Designing a minibinder for a Streptomyces TetR family transcriptional regulator C-terminal domain-containing protein

Target sequence: MTRGSWPASSCPQTNERVRQALRRIEGSLTECVQAAQRHGDLEPEAYTSEISQLLMAVNRGMEVMAKAGLDAAALERVADQAFEGLPLTARARSQRTPRPVVSDAP

Starting binder: MSSSSSLSRIEILRVFIVITNLAEFGDFEEVKESILRILRDFYSSSDDEDEREIFERAIDRLKGLSDRREYIIDFLDDFLTELAEAD

Backbone model:
Amino acid sequence: MTRGSWPASSCPQTNERVRQALRRIEGSLTECVQAAQRHGDLEPEAYTSEISQLLMAVNRGMEVMAKAGLDAAALERVADQAFEGLPLTARARSQRTPRPVVSDAP
Amino acid sequence: MSSSSSLSRIEILRVFIVITNLAEFGDFEEVKESILRILRDFYSSSDDEDEREIFERAIDRLKGLSDRREYIIDFLDDFLTELAEAD
């Protein structure tokens, strides 16, 4: 009796471990948001618990999208929109970041 | 000294949320290479020595990691946690 497995059309081997790992990453989101505020990336009055819940919801939606076969560009657009809505400091907004997945060979 | 320019934690998190979800369903070799490229870019973009050491250790660990989905996802979680706990 394997709880947490996806017994139907899923890959049988690592599905349970993958789901558990994704749940741990959601816990890390909370710590990362708190660290970001102390680091000066978020306005000091930002409500980090609400931001963490928003990012957890975004992460769960992105999981559904990725499972449905949406590609990196679509997931990046979702993340970009979520990021745009955060109460970032001017310094954090001025910093550009590299793309997370630049798998496209020309 | 140690207050030199470090990378935005929110930007690193944004990048890693995307790649974590791709690691679950994507091609392992492409995802692993993407993670390596991202970490090297973070390393060269950071002026903070403690932060650069975190990225360097992460690169070394990832290169030695078996190509299993759960290991890569555990690696990503460990990296985000370590980064969040850094000074």

Every structure and outcome here is a computed prediction, untested by experiment.

Problem: Would Ile38 to Phe with Glu70 to Trp be a gain or a loss for binding?

Solution: Neither, by prediction. In the binder's second helix, Phe38 adds target Arg99 and Val101 to its Pro100 contact; in the fourth, Trp70 still lies against target Arg17. The extra bulk brings no clear benefit, so the starting design remains the template, our running best.

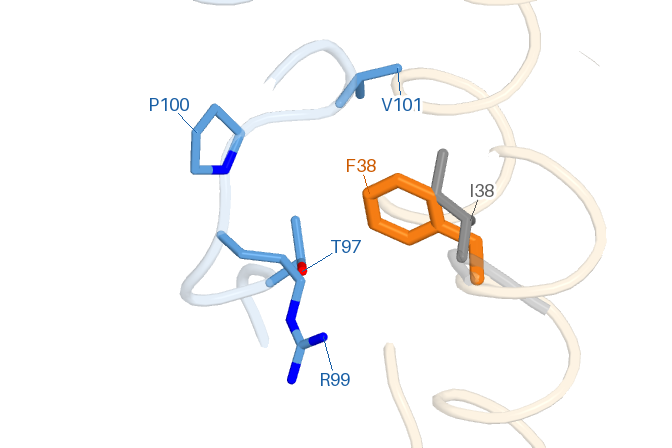
Ile38 to Phe near target Arg99, Pro100 and Val101, with the old side chain gray, the new orange and target residues blue. In every panel, a dashed line is a polar contact in that particular model; a bond that most other predictions lack is treated as absent in the text.

Problem: What happens to binding with Glu70 to Gly and Ile73 to Leu?

Solution: It likely stays put, and the template stands. Gly70 all but loses target Arg17, while Leu73 keeps target Val18 and Ala21. Position 70 seems tolerant of both large and small residues.

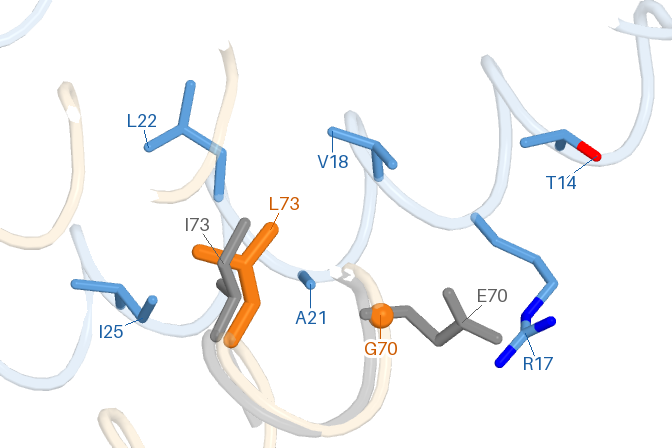
Glu70 to Gly and Ile73 to Leu near target Arg17, Val18 and Ala21.

Problem: How would binding shift if the binder took on Ile10 to Leu and Thr20 to Val?

Solution: It would likely weaken sharply. In the template's first helix, Ile10 nestles among target Ala36, Leu42, Phe83, Leu86 and Leu88, and Thr20 meets target Ile25. The mutant cannot be placed reliably, and either mild replacement could be responsible.

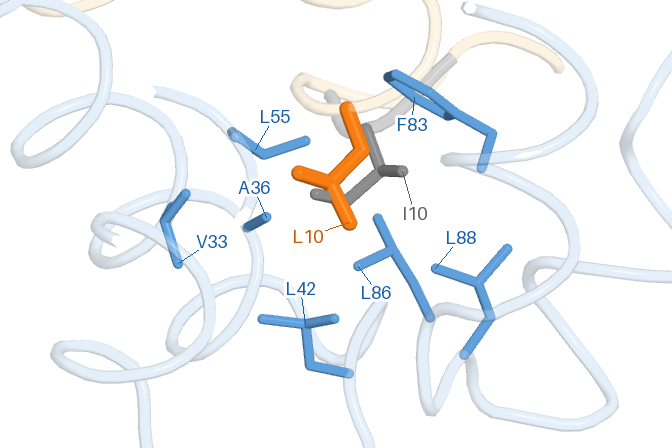
Ile10 to Leu near target Ala36, Leu42 and Phe83.

Problem: Might you tell me whether Arg14 to Trp makes this a weaker binder?

Solution: Yes, far weaker in the prediction. Arg14 lies along target Ala79 and Phe83 and forms a salt bridge with target Asp80. The mutant has no dependable pose, perhaps because a rigid, neutral ring cannot replace a flexible, charged chain.

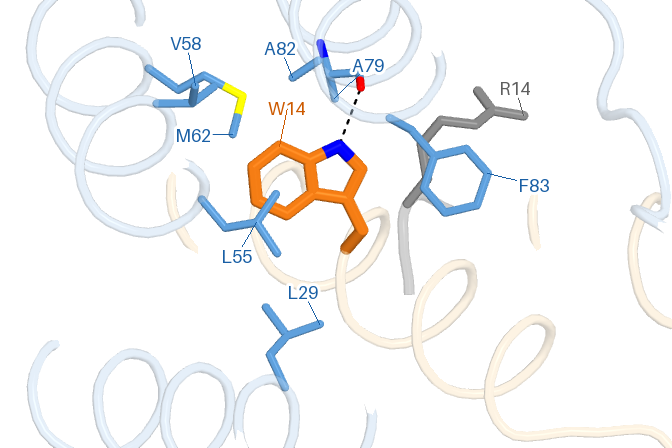
Arg14 to Trp near target Ala79 and Phe83.

Problem: Would Met1 to Pro be a gain or a loss?

Solution: A predicted gain, and this mutant becomes the template. Neither residue at this terminus holds the target, so the contacts offer no direct explanation. Elsewhere, binder Ile17 picks up target Asn59, and binder Glu24 leaves the like-charged target Glu63.

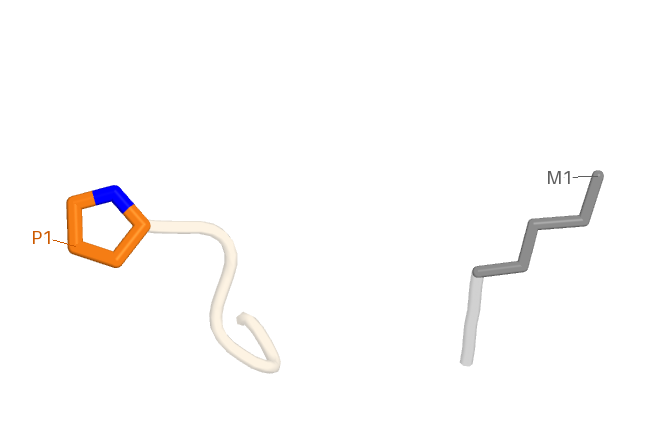
Met1 to Pro, with the earlier binder overlaid on the mutant's pose and no target residue near enough to draw.

Problem: What happens to binding with Arg14 to Lys and Glu24 to Asn?

Solution: It likely drops steeply. The pose moves, and Lys14 pairs with target Asp80 but also nears the positive target Arg96. Asn24 gives up the salt bridge that Glu24 makes with target Arg23 in this template. Either charge effect might hurt.

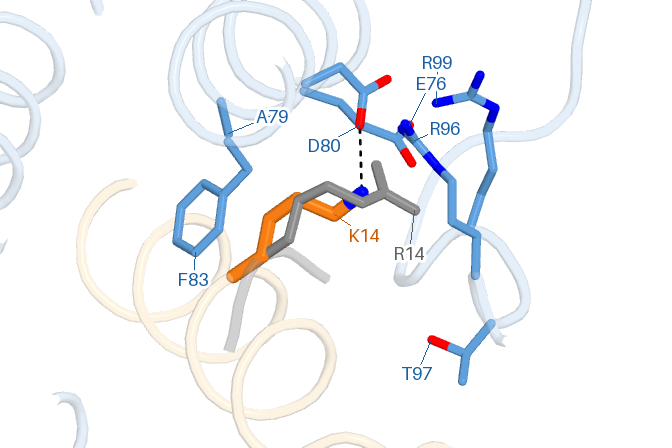
Arg14 to Lys near target Asp80, Phe83 and Arg96.

Problem: How would binding shift with Ala84 to Glu and Asp87 to Ala?

Solution: It would probably weaken greatly. Near the binder's C-terminus, Ala84 rests on target Glu31 and Cys32, while Asp87 only grazes the target. No reliable pose emerges; a larger, acidic side chain beside target Glu31 is a plausible cause.

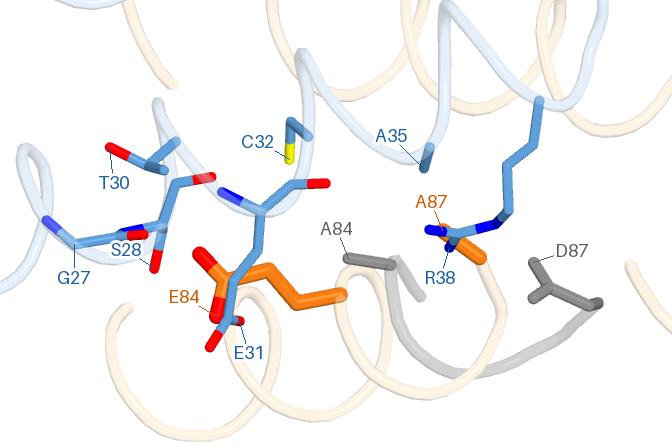
Ala84 to Glu and Asp87 to Ala, overlaid on the earlier pose, near target Glu31, Cys32 and Arg38.

Problem: Could you say whether Arg14 to Lys alone makes a weaker binder?

Solution: Yes, weaker as modelled. Lys14 keeps target Ala79 and Phe83 and bridges to Asp80, but the pose shifts, binder Ile17 loses target Asn59, and binder Glu24 again approaches target Glu63. The milder loss suggests that Asn24 added harm earlier.

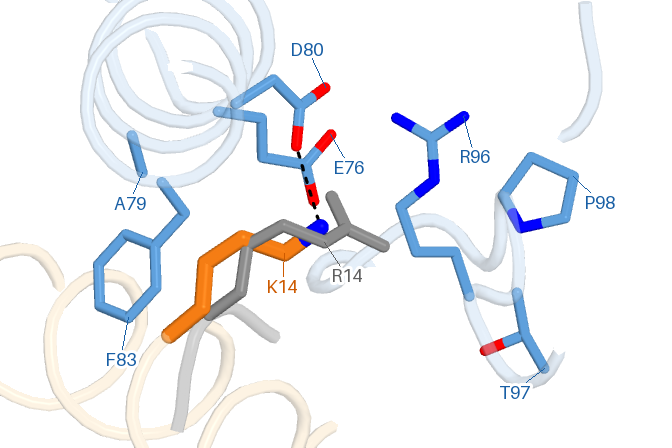
Arg14 to Lys near target Ala79, Asp80 and Phe83.

Problem: Would Ile17 to Met, Ser34 to Asp, Asp77 to Gln and Leu80 to Tyr together be a gain or a loss?

Solution: A predicted loss. Met17 trades target Leu29 for Val58, and Asp34 reaches target Ala72. Gln77 gives up target Arg24 and a hydrogen bond to Ser28, while Tyr80 leaves target Ser28 and Cys32. The fourth helix's loosened grip may explain it.

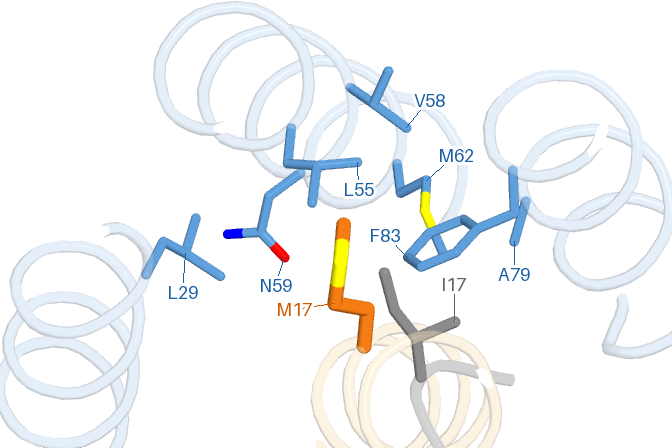
Ile17 to Met near target Leu29, Val58 and Met62.

Problem: What happens to binding with Arg14 to Lys and Asp77 to Ala?

Solution: It likely goes up, giving a new template. The pose shifts, with Lys14 again bridging to target Asp80. Ala77 drops the hydrogen bond to target Ser28 but sits against Arg24 and Ile25. Since Lys14 alone fares worse, Ala77 makes the difference in this pairing, perhaps because a small nonpolar group suits target Ile25.

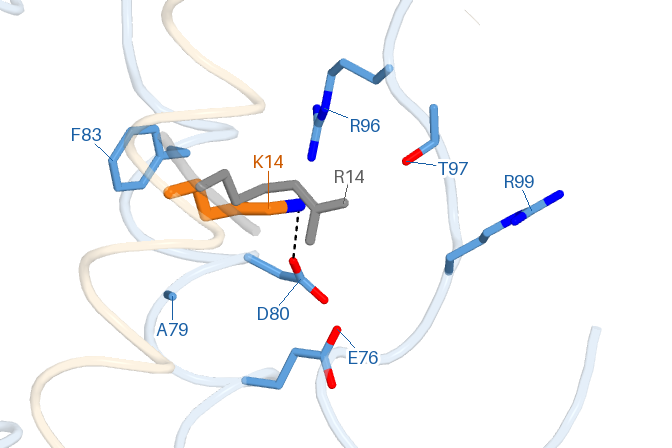
Arg14 to Lys near target Glu76, Asp80 and Phe83.

Problem: How would binding shift with Ile10 to Trp, Leu13 to Tyr, Thr20 to Trp and Asp74 to Leu?

Solution: It would likely weaken drastically, with no trustworthy pose. Three large rings replace first-helix residues that fit against target Phe83, Leu29 and Ile25, and Leu74 cannot keep the salt bridge to target Arg24. Crowding is a reasonable guess, though no single replacement is isolated.

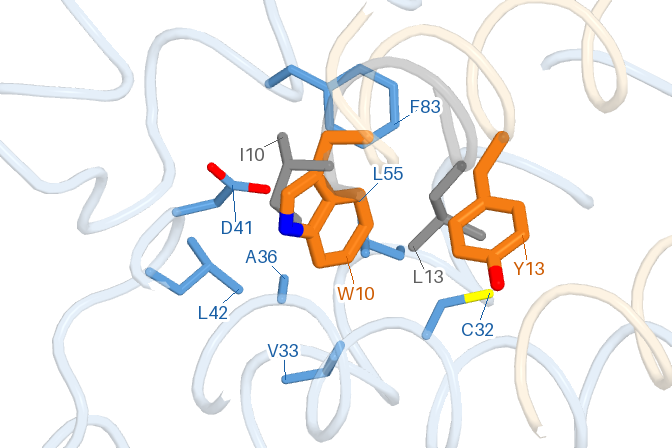
Ile10 to Trp and Leu13 to Tyr near target Cys32, Ala36 and Phe83.

Problem: I wonder, does Ile17 to Ser make a weaker binder?

Solution: Yes, a much weaker one is predicted. Ile17, midway along the first helix, contacts target Leu29, Met62 and Phe83. The mutant finds no convincing placement, presumably because small, polar serine leaves this greasy patch unfilled.

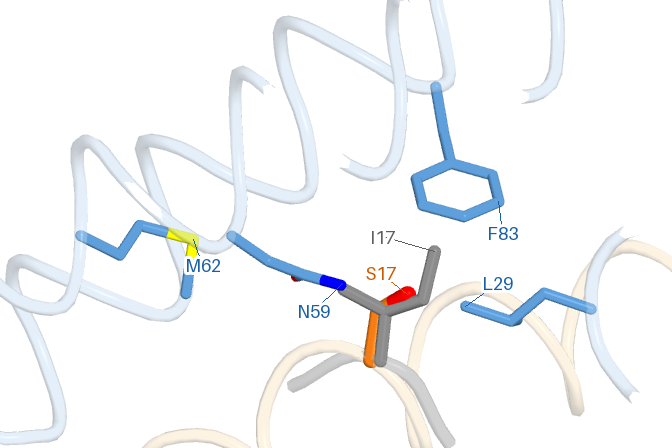
Ile17 to Ser near target Leu29, Met62 and Phe83.

Problem: Would Glu51 to Ala with Leu76 to Tyr be a gain or a loss?

Solution: A large predicted loss, without a credible pose. Glu51 in the third helix only brushes target His39, as Leu76 in the fourth does target Ile25. Such faint contacts do not explain the result.

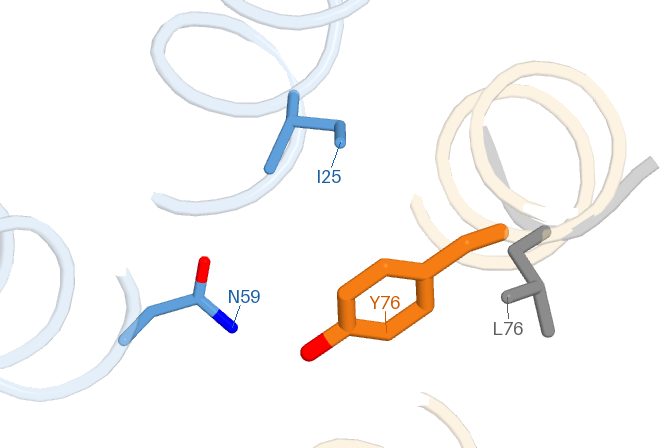
Leu76 to Tyr near target Ile25 and Asn59.

Problem: What happens to binding in the Leu13 to Ala mutant?

Solution: It likely falls a long way. Leu13 covers target Leu29 and Cys32, and the mutant cannot be docked with confidence. Alanine is probably too short to fill that hydrophobic space.

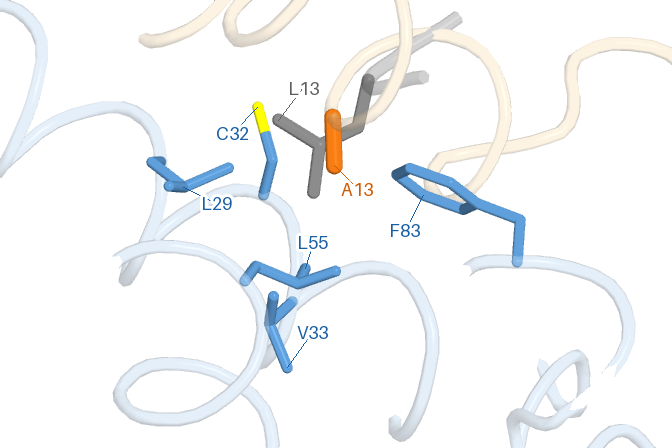
Leu13 to Ala near target Leu29 and Cys32.

Problem: How would binding shift with Ile10 to Phe?

Solution: It would likely weaken markedly. Phe10 keeps the hydrophobic neighbours of Ile10 and adds target Val33 and Leu42, but loses a backbone hydrogen bond to target Asp41. The ring may fit the pocket awkwardly despite touching more of it.

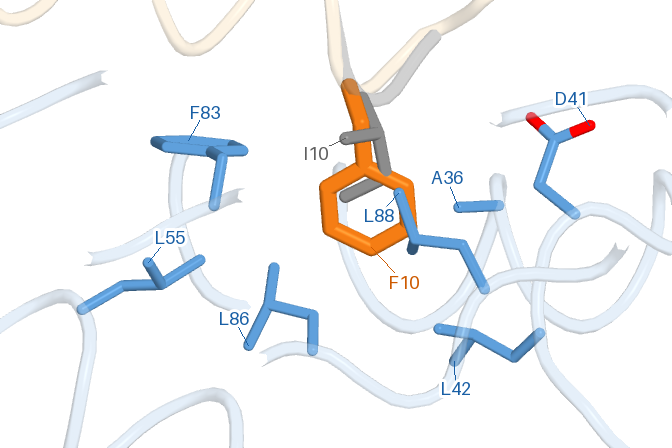
Ile10 to Phe near target Asp41, Leu42 and Phe83.

Problem: Might you tell me whether Leu7 to Val, Ile10 to Met, Val18 to Ile and Asp74 to Glu make a weaker binder?

Solution: Stronger, in fact, by prediction, and all four enter the template. Val7 makes no lasting contact. Met10 settles among target Ala36, Leu42, Phe83 and Leu88; it too loses the Asp41 bond, so that loss alone hardly explains Phe10. Ile18 adds target Met62 and Ala79, and Glu74 switches its salt bridge from target Arg24 to Arg17. Flexibility at 10 and fuller packing at 18 may help, but the credit cannot be divided.

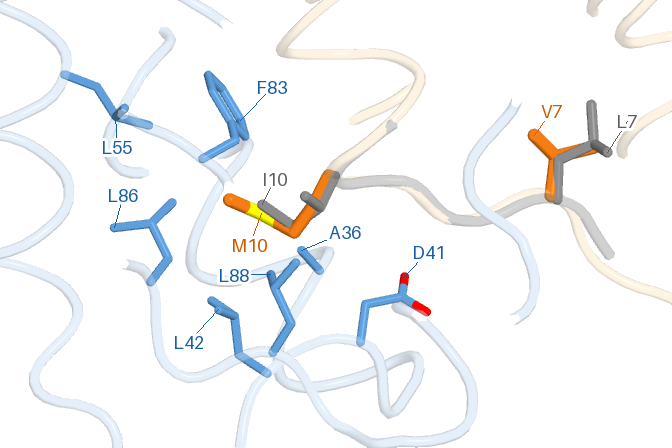
Ile10 to Met and Leu7 to Val, with target Ala36, Leu42 and Phe83.

Problem: Would Ser8 to Lys, Asn21 to Asp, Phe25 to Met and Ser34 to Pro be a gain or a loss?

Solution: A heavy predicted loss, leaving the pose uncertain. In the template, Ser8 is peripheral, Asn21 hydrogen-bonds to target Asn59 and the Glu63 backbone, Phe25 lies on target Ala66 and Lys67, and Ser34 bonds to the target Val101 backbone. Asp21 could repel target Glu63, and Pro34 could disrupt the second helix.

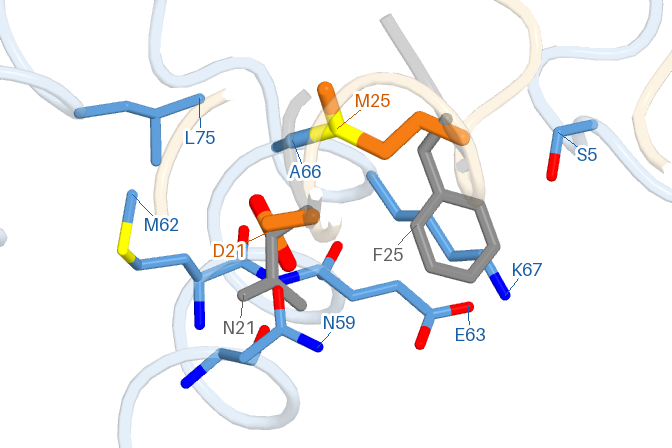
Asn21 to Asp and Phe25 to Met near target Asn59, Glu63 and Lys67.

Problem: What happens to binding with Ile73 to Leu and Thr81 to Ser?

Solution: It likely rises, and this becomes the template. Leu73 keeps target Leu22 and exchanges Ala21 for Val18, while Ser81 only skims target Arg24 and Ser28. Leucine may fit better here, though it brought no gain alongside Gly70 earlier.

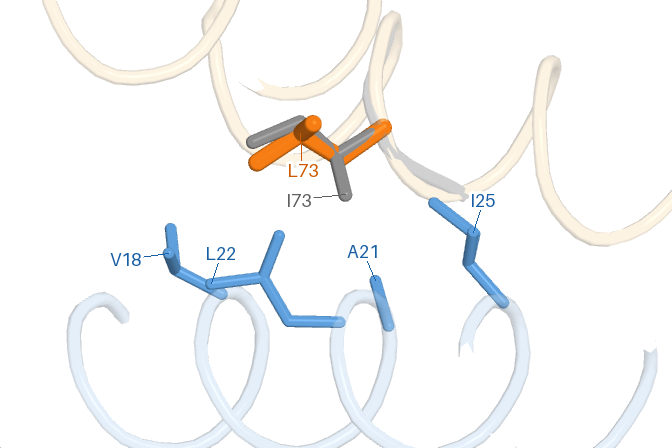
Ile73 to Leu near target Val18, Ala21 and Leu22.

Problem: How would binding shift with Ser6 to Asn, Ala23 to Leu, Arg37 to Leu and Phe42 to Tyr?

Solution: It would probably not shift, so the template stays. Asn6 loses a hydrogen bond to target His39, Leu23 one to target Trp6, and Leu37 those to the target Pro100 and Val101 backbone; Tyr42 makes no stable contact. These bonds may be dispensable, or offset by new packing from binder Glu24 and Phe25.

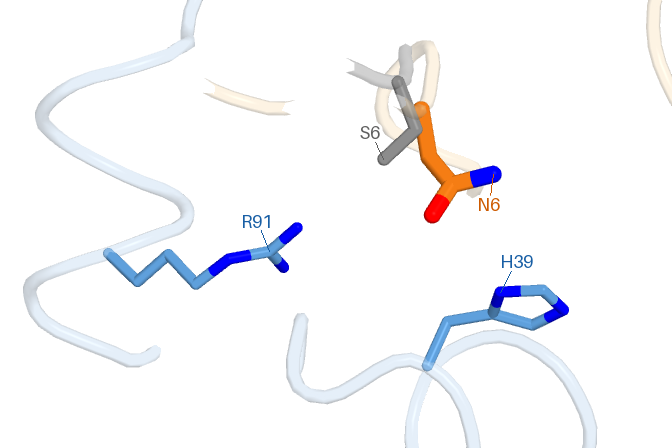
Ser6 to Asn near target His39 and Arg91.

The best design carries Pro1, Val7, Met10, Lys14, Ile18, Leu73, Glu74, Ala77 and Ser81. It is predicted to bind far better than the start, with a confidently modelled interface.

Final binder: PSSSSSVSRMEILKVFIIITNLAEFGDFEEVKESILRILRDFYSSSDDEDEREIFERAIDRLKGLSDRREYILEFLADFLSELAEAD

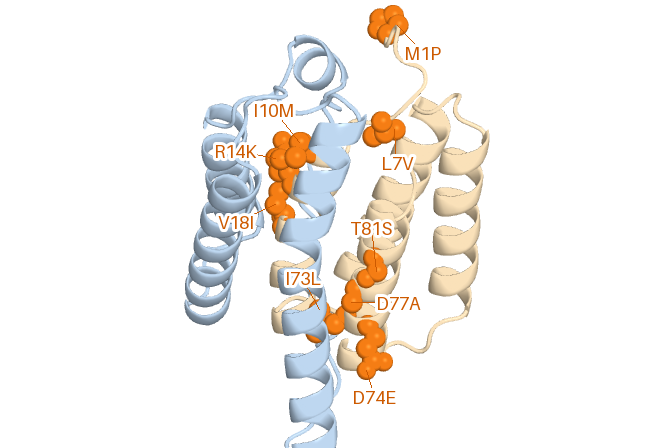
The whole final complex, with the target pale blue, the binder pale orange and side chains that differ from the start as orange spheres.

The predictions favor a first helix that lays aliphatic side chains, Met10, Leu13, Ile17 and Ile18, across the target's hydrophobic surface around Leu29, Met62 and Phe83. They favor a positive residue at binder 14 near target Asp80, with lysine succeeding only alongside Ala77. The best design also keeps neutral Asn21 for hydrogen bonding to target Asn59. On the fourth helix it offers Leu73 to target Val18 and Leu22, Glu74 to target Arg17, and small alanines at 77 and 84, though most of these preferences rest on combined replacements.

The predictions argue against aromatic rings at binder 10 and 14 and against shrinking 13 or 17. Less certainly, they warn against acidic residues at binder 21 and 84, which face target glutamates.